A surface that mixes greasy side chains, exposed loop backbone and charged groups poses a chemical problem: a binder has to displace water from it while giving new partners to the polar atoms it buries. Here that surface belongs to the Activator of Hsp90 ATPase homologue 1/2-like C-terminal domain-containing protein, and the binder is a 66-residue minibinder with three helices.

Target sequence: MTIERRLAHAGFTLTRDYPVPVPRVWDAFADEQQKQAWWGAGDAIEPGEWAFDFRVGGRDVAEGTFHDGPVSRYEATYTDIVEHVRIVTTYDMWLDGIHMSTSVASLEFERIDEGTRFTHVEHGVFFDRFWADGPNREQGTGGLIEALGEYLA

Starting binder: FEEVAKGIRNGDFALAYSYMLLDKVEEENPGLSEEEIAEIHQELLNKVMAVVKKGRKEYFKRLKQQ

Co-folded model of the target and the binder:
């Protein structure tokens, strides 16, 4: 039996406080070199296409391959950017060229007494075999938010 | 397993790796329900992410000492 016509919806909110000023957290997303340092695929991944265009209407692409394994592809479009306040994207994910999901994500940056409160809110639709991927996406995003904290520390 | 996962920093690629591991589980266990597969997948991803987290911490420690 196959899961060729399944569609699921999932969303999540993750919040983290970073002990650095808002401009420092912001620049980790706005500066290409910084984003590659913490957001990049890692040494186990053979890099594919990479694109970074941080502007409303701009597109990001990150593609990579395990040596003998699947090709992972991320494509995002920036739909809203307010400097030091928020970033909004729509994005798609593919695994071996098969469309996994389409999502909307917002990143919010708030000054607090001890640094920056960062909030990631996301909702996506997950296609066919990937119908149950919502909790896994939340876990992966949580890992990226932890990586950001380690990069900034 | 650990050597590969240690080299992953981005969760999206960790997720991709977990699907490769899941494919092998499905081949070995063709009678699993969709719900059982989803639960197994979450467990596999948890294991991958735990190793990824360890590798990432070592990587950032080395970067700060440069």

Every structure and every effect on binding described here is computed, not measured. Each round makes swaps in the working design, the best binder so far.

Problem: Suppose Gly7→Asn and Gln42→Pro were present. Would this become a poorer binder?

Solution: Yes, a far poorer one, the prediction says. Binder Gly7 forms backbone hydrogen bonds with target Asp43 and Ala44, while binder Gln42 only grazes target Pro135, Asn136 and Gln139. The variant cannot be placed reliably. Asparagine may crowd the close backbone approach, or proline may disrupt the binder's third helix.

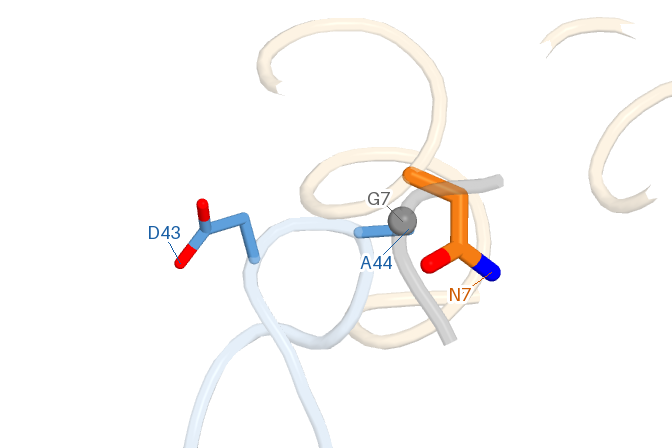
Gly7→Asn is overlaid on the earlier pose, with the old residue gray, the new one orange, and target Asp43 and Ala44 blue. Throughout, dashed lines are the polar contacts of just the one model drawn; the text goes by what most predictions agree on, which may be fewer bonds.

Problem: Briefly, what do Asn10→Met and Tyr19→Asp do to binding?

Solution: They are predicted to impair it. Binder Asn10 hydrogen-bonds to the backbone of target Trp39, and binder Tyr19 lies against target Leu95, Arg129 and Phe130 while hydrogen-bonding to Asp133. No trustworthy pose emerges afterward. Methionine lacks the amide, and aspartate would put negative charge beside target Asp133, so either could be responsible.

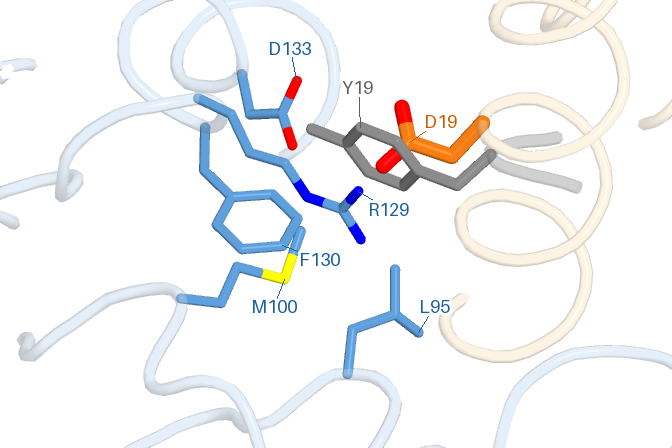
Tyr19→Asp is shown with target Leu95, Arg129, Phe130 and Asp133.

Problem: For binding to the target, is the Asp23→Glu variant an upgrade or a downgrade?

Solution: Neither; it is modelled as a sideways move. Binder Asp23 and Glu26, on the second helix, both lose their salt bridges to target Arg129. These pairings seem to contribute little, perhaps because water competes for the charges.

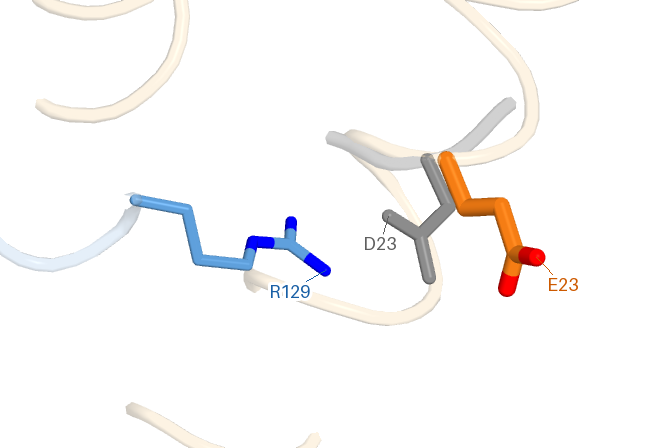
Asp23→Glu appears beside target Arg129.

Problem: Suppose the binder carried Asp12→Thr and Leu15→Asn. Would it bind less well?

Solution: No, it is expected to do about as well as before. Binder Thr12 rests on target Met93, as the aspartate does. Binder Asn15 trades leucine's packing against target Asp133 and Asn136 for a hydrogen bond to Asp133, possibly an even exchange. Binder Glu26 again loses its salt bridge.

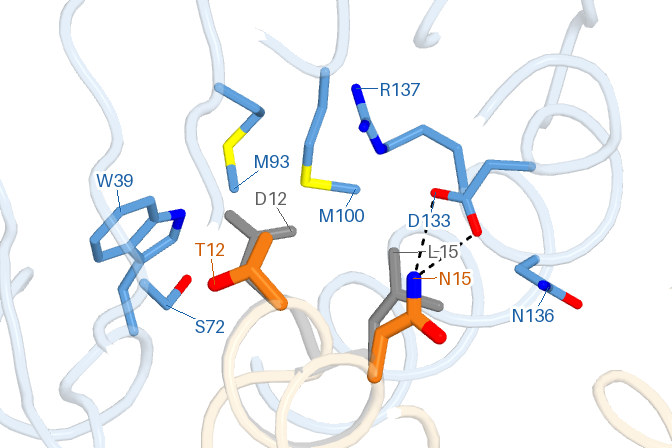
Asp12→Thr and Leu15→Asn are drawn with target Met93, Asp133 and Asn136.

Problem: In short, how does Tyr17→Trp affect binding?

Solution: It impairs predicted binding. Either ring reaches from the binder's second helix to target Phe66, and the variant even adds a salt bridge from binder Arg62 to target Asp43. The contacts do not explain the decline.

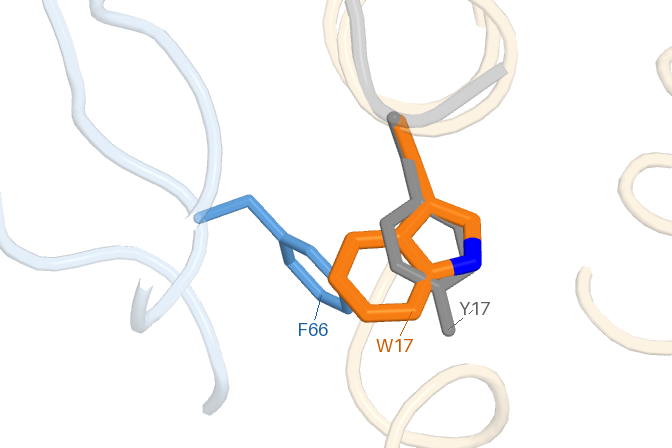
Tyr17→Trp is shown next to target Phe66.

Problem: Is the variant with Arg9→Glu and Glu26→Ile an upgrade or a downgrade?

Solution: A predicted downgrade. Binder position 9 loses its backbone hydrogen bond to target Ala41, binder Gly7 releases target Asp43 and Ala44, and binder Ile26 cannot pair with target Arg129. That salt bridge has looked dispensable before, so the lost backbone pairing is the likelier cause, though neither swap is tested alone.

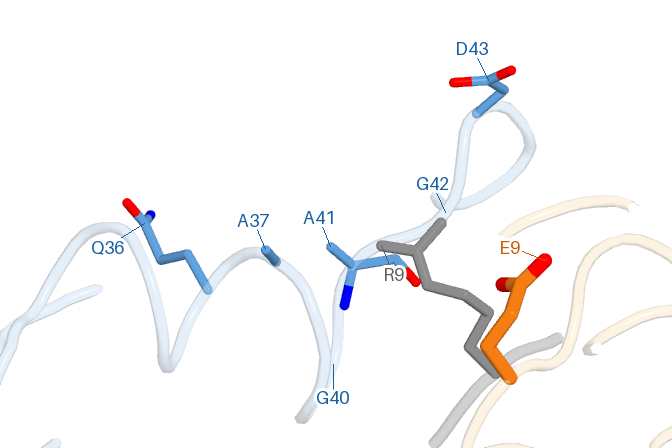
Arg9→Glu appears with target Ala41, Gly42 and Asp43.

Problem: Suppose Gln42→Arg and Leu45→Phe were present. Would binding suffer?

Solution: No, it is predicted to improve, and both swaps enter the working design. Where glutamine only skims the surface, binder Arg42 leans on target Pro135 and hydrogen-bonds to Asn136 and Gln139. Binder Phe45, like the leucine, covers target Asn136 and Gln139. Longer reach and a broader face plausibly suit this target helix, but the credit cannot be divided.

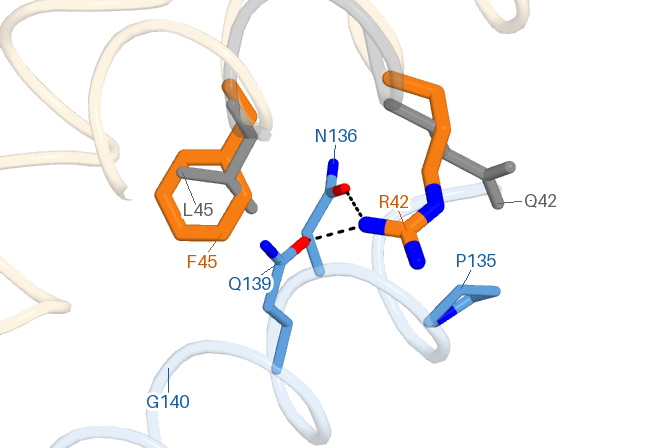
Gln42→Arg and Leu45→Phe are shown with target Pro135, Asn136, Gln139 and Gly140.

Problem: Briefly, what does Asp12→Tyr mean for binding?

Solution: It improves computed binding and joins the working design. Aspartate, early in the binder's second helix, packs only against target Met93. Tyrosine also reaches target Trp39, Tyr74, Tyr91, Arg137 and Leu144, with a hydrogen bond to Tyr91 and another from its backbone to Ser72. It probably fills a largely hydrophobic pocket that aspartate and threonine are too short to occupy.

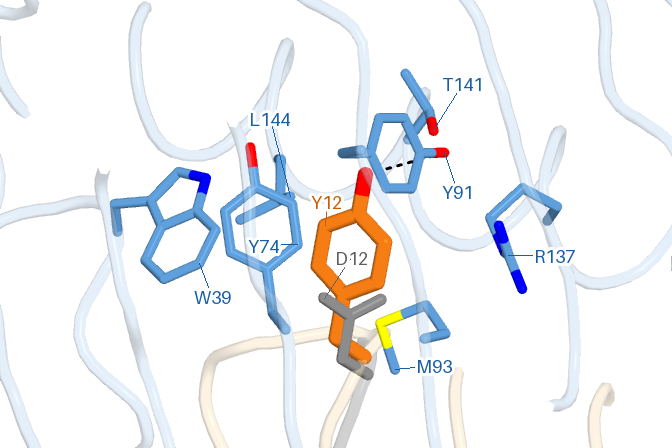
Asp12→Tyr is drawn among target Trp39, Tyr74, Tyr91, Met93, Arg137 and Leu144.

Problem: Is Val4→Ile an upgrade or a downgrade?

Solution: Neither, by prediction, so valine stays. Both side chains extend from the binder's first helix onto target Phe66, and the extra carbon finds no new partner.

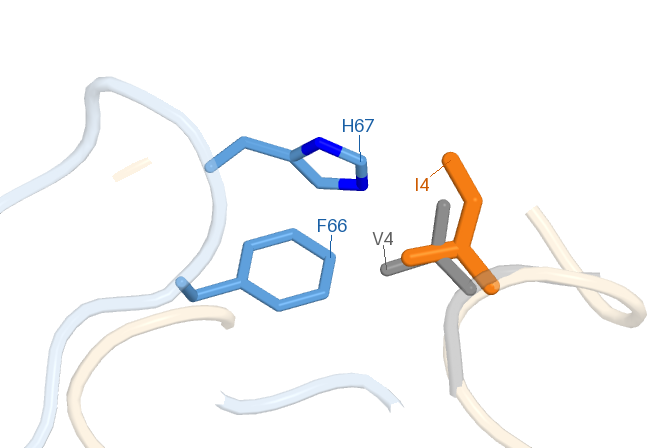
Val4→Ile appears with target Phe66 and His67.

Problem: Suppose Phe13→Thr were present. Would this be a poorer binder?

Solution: Yes, a poorer one as modelled. Binder Phe13 spans target Ala41, Ile45, Ala62, Glu63, Gly64 and Ser72. Threonine touches only target Ala41, Ile45 and Phe66, and neighbouring binder Tyr12 loses its hydrogen bonds. The ring may both cover the target's strands and help seat its neighbour.

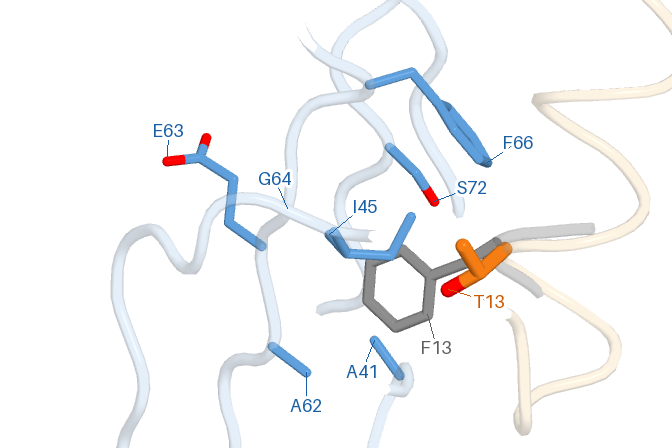
Phe13→Thr is shown with target Ala41, Ile45, Ala62, Gly64 and Phe66.

Problem: In brief, how do Val4→Ile and Leu63→Met affect binding?

Solution: They have no clear predicted effect. Binder position 4 stays on target Phe66. Binder Met63, near the end of the third helix, reaches target Tyr151 where leucine has no lasting partner, but this contact seems to add little.

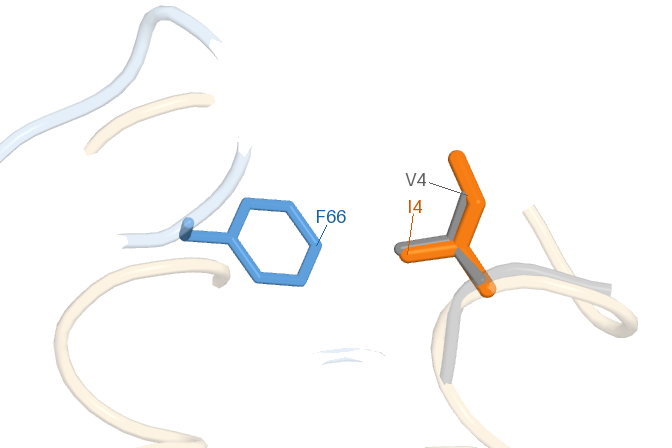
Val4→Ile is drawn beside target Phe66.

Problem: For binding, is Arg9→Val an upgrade or a downgrade?

Solution: A computed downgrade. Valine keeps this binder loop's backbone bond to target Ala41 and its contact with Gly42, yet binder Tyr12 loses its hydrogen bonds. As with glutamate earlier, replacing arginine may alter how the loop settles, although the local contacts alone do not account for the result.

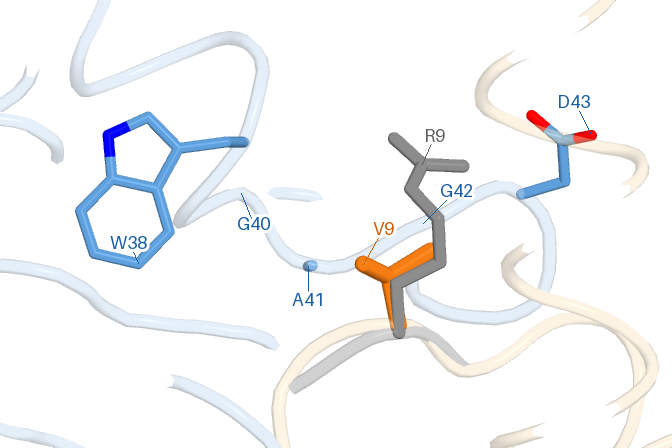
Arg9→Val appears with target Ala41, Gly42 and Asp43.

Problem: Suppose the binder had Phe1→Leu and Val4→Ile. Would it be poorer?

Solution: No, its expected binding is about the same. The binder's first residue makes no stable target contact in either form, and isoleucine again matches valine against target Phe66.

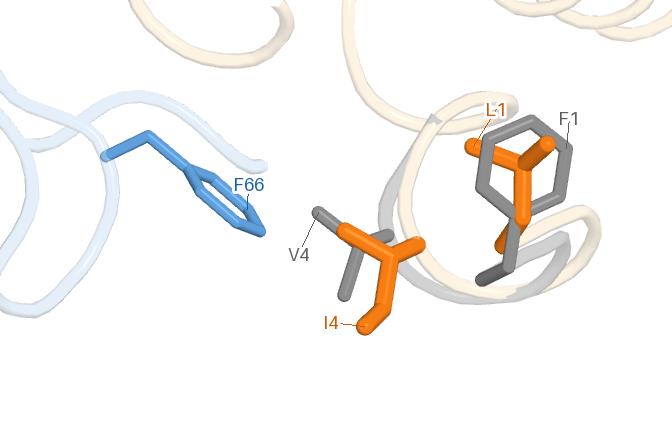
Phe1→Leu and Val4→Ile are shown with target Phe66.

Problem: Briefly, what do Phe1→Leu and Asn46→Asp do to binding?

Solution: Essentially nothing, by prediction. Binder position 1 remains unengaged, and binder Asp46, on the third helix, preserves asparagine's hydrogen bond to target Gln139. Either side chain can accept a bond from a glutamine amide.

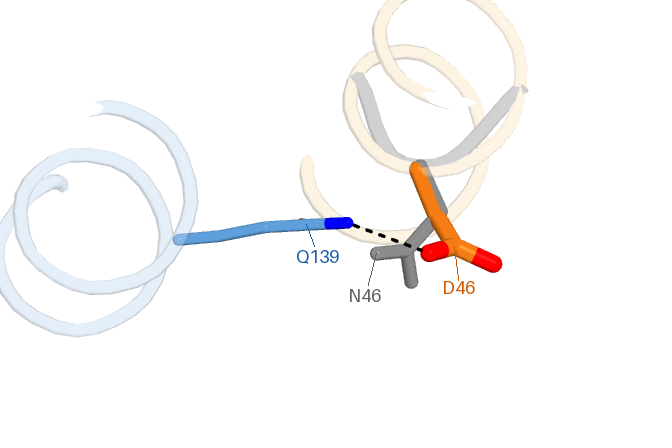
Asn46→Asp is drawn with target Gln139.

Problem: Is Lys6→Ala with Asn46→Asp an upgrade or a downgrade?

Solution: Neither; the prediction is a sideways move. Binder position 6 has no regular target partner before or after, and the hydrogen bond from position 46 to target Gln139 survives again.

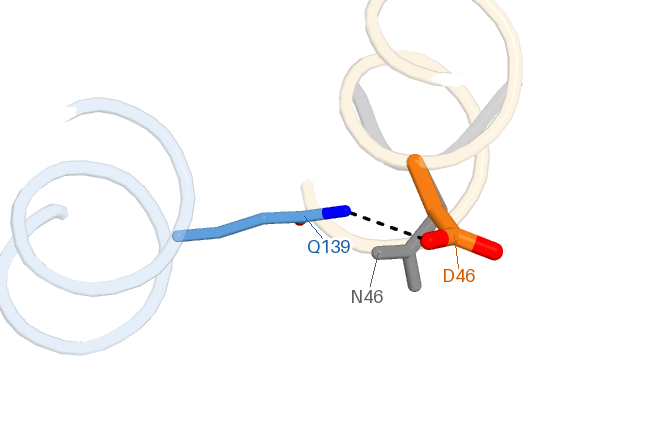
Asn46→Asp appears beside target Gln139.

Problem: Suppose Ala16→Phe were present. Would binding weaken?

Solution: No, it is computed to hold about level, and alanine stays. Binder Ala16 only brushes the target, whereas phenylalanine presses on target Ser72, Arg73, Met93, Leu95 and Met100. However, binder Tyr12 loses its hydrogen bonds and its packing against target Tyr91, so gains and losses may cancel.

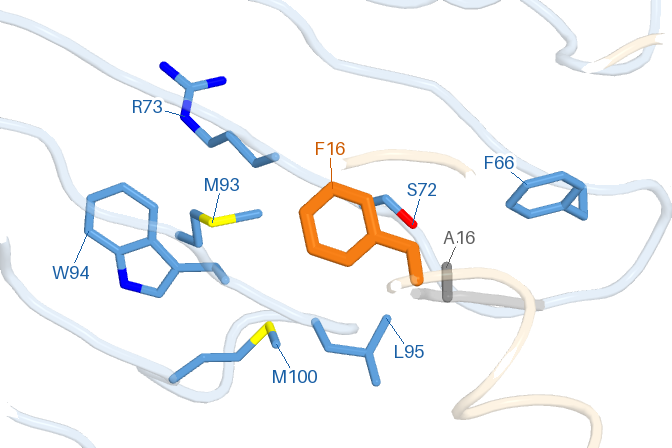
Ala16→Phe is shown among target Ser72, Arg73, Met93, Leu95 and Met100.

Problem: In short, how does Glu34→Asp affect binding?

Solution: Predicted binding hardly changes. Binder Glu34, on the third helix, forms a salt bridge with target Arg6, while the shorter aspartate scarcely reaches target Arg6 and Trp131. This charge pair also seems expendable.

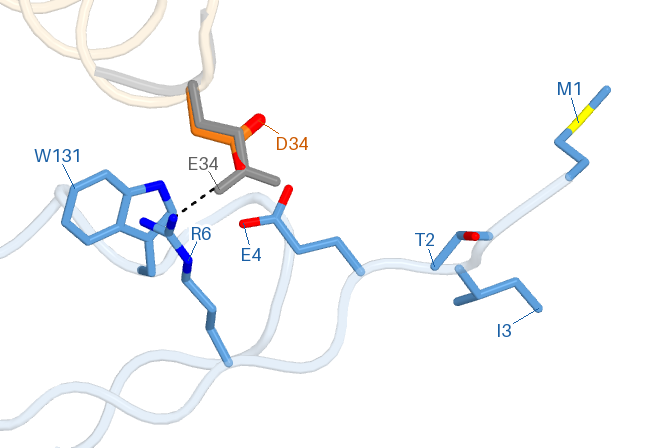
Glu34→Asp is drawn with target Arg6 and Trp131.

Problem: Is the Phe13→Leu variant an upgrade or a downgrade?

Solution: A predicted downgrade. Leucine keeps target Ala41 and Ile45 but gives up Ala62, Glu63, Gly64 and Ser72, and binder Tyr12 again loses its hydrogen bonds. Together with the threonine result, this suggests that the position needs the ring's size and flat shape as well as hydrophobicity.

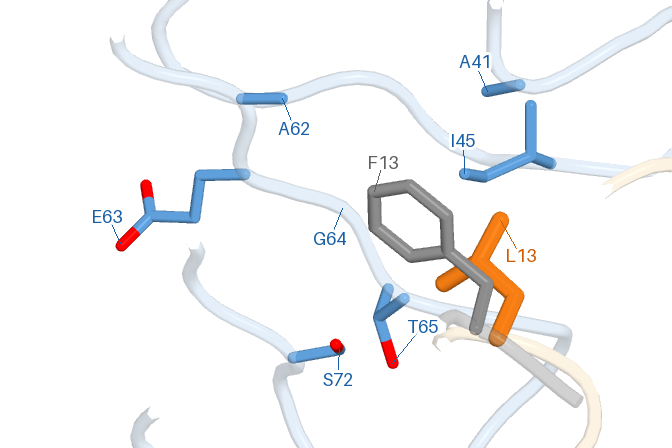
Phe13→Leu appears with target Ala41, Ile45, Ala62, Gly64 and Ser72.

The best design overall carries Asp12→Tyr, Gln42→Arg and Leu45→Phe, and is predicted to bind far better than the start.

Final binder: FEEVAKGIRNGYFALAYSYMLLDKVEEENPGLSEEEIAEIHRELFNKVMAVVKKGRKEYFKRLKQQ

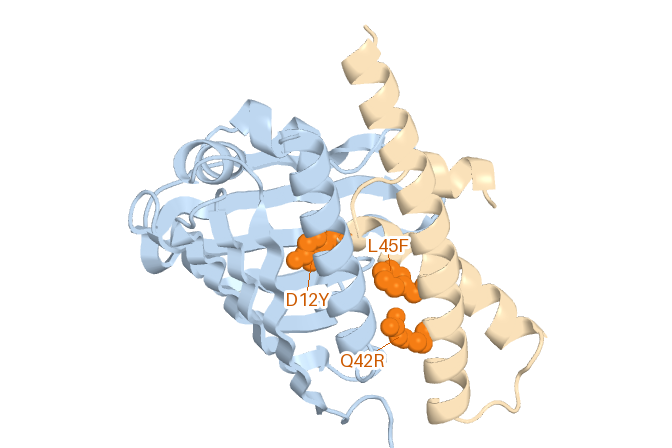
The final complex shows the target in pale blue and the binder in pale orange, with the side chains changed from the start as orange spheres.

The predictions favor adjacent aromatic residues on the binder's second helix: Tyr12 in the pocket around target Trp39, Tyr91 and Met93, and Phe13 across the target's strands. On the third helix, they favor a long hydrogen-bond donor at binder position 42 together with a broad hydrophobic side chain at 45, facing target Asn136 and Gln139. They also favor keeping binder Gly7 and Arg9, whose backbones pair with the target loop from Ala41 to Ala44, and binder Tyr17 against target Phe66. Binder Asn10 and Tyr19 look worth keeping, although they are only tested together.

The changes they argue against are smaller side chains at binder position 13, tryptophan at 17, valine at 9 and, on evidence from paired swaps, glutamate at 9, asparagine at 7 or proline at 42. The salt bridges tested at target Arg6 and Arg129 appear to matter little, and extra packing may bring no predicted gain when it unsettles binder Tyr12.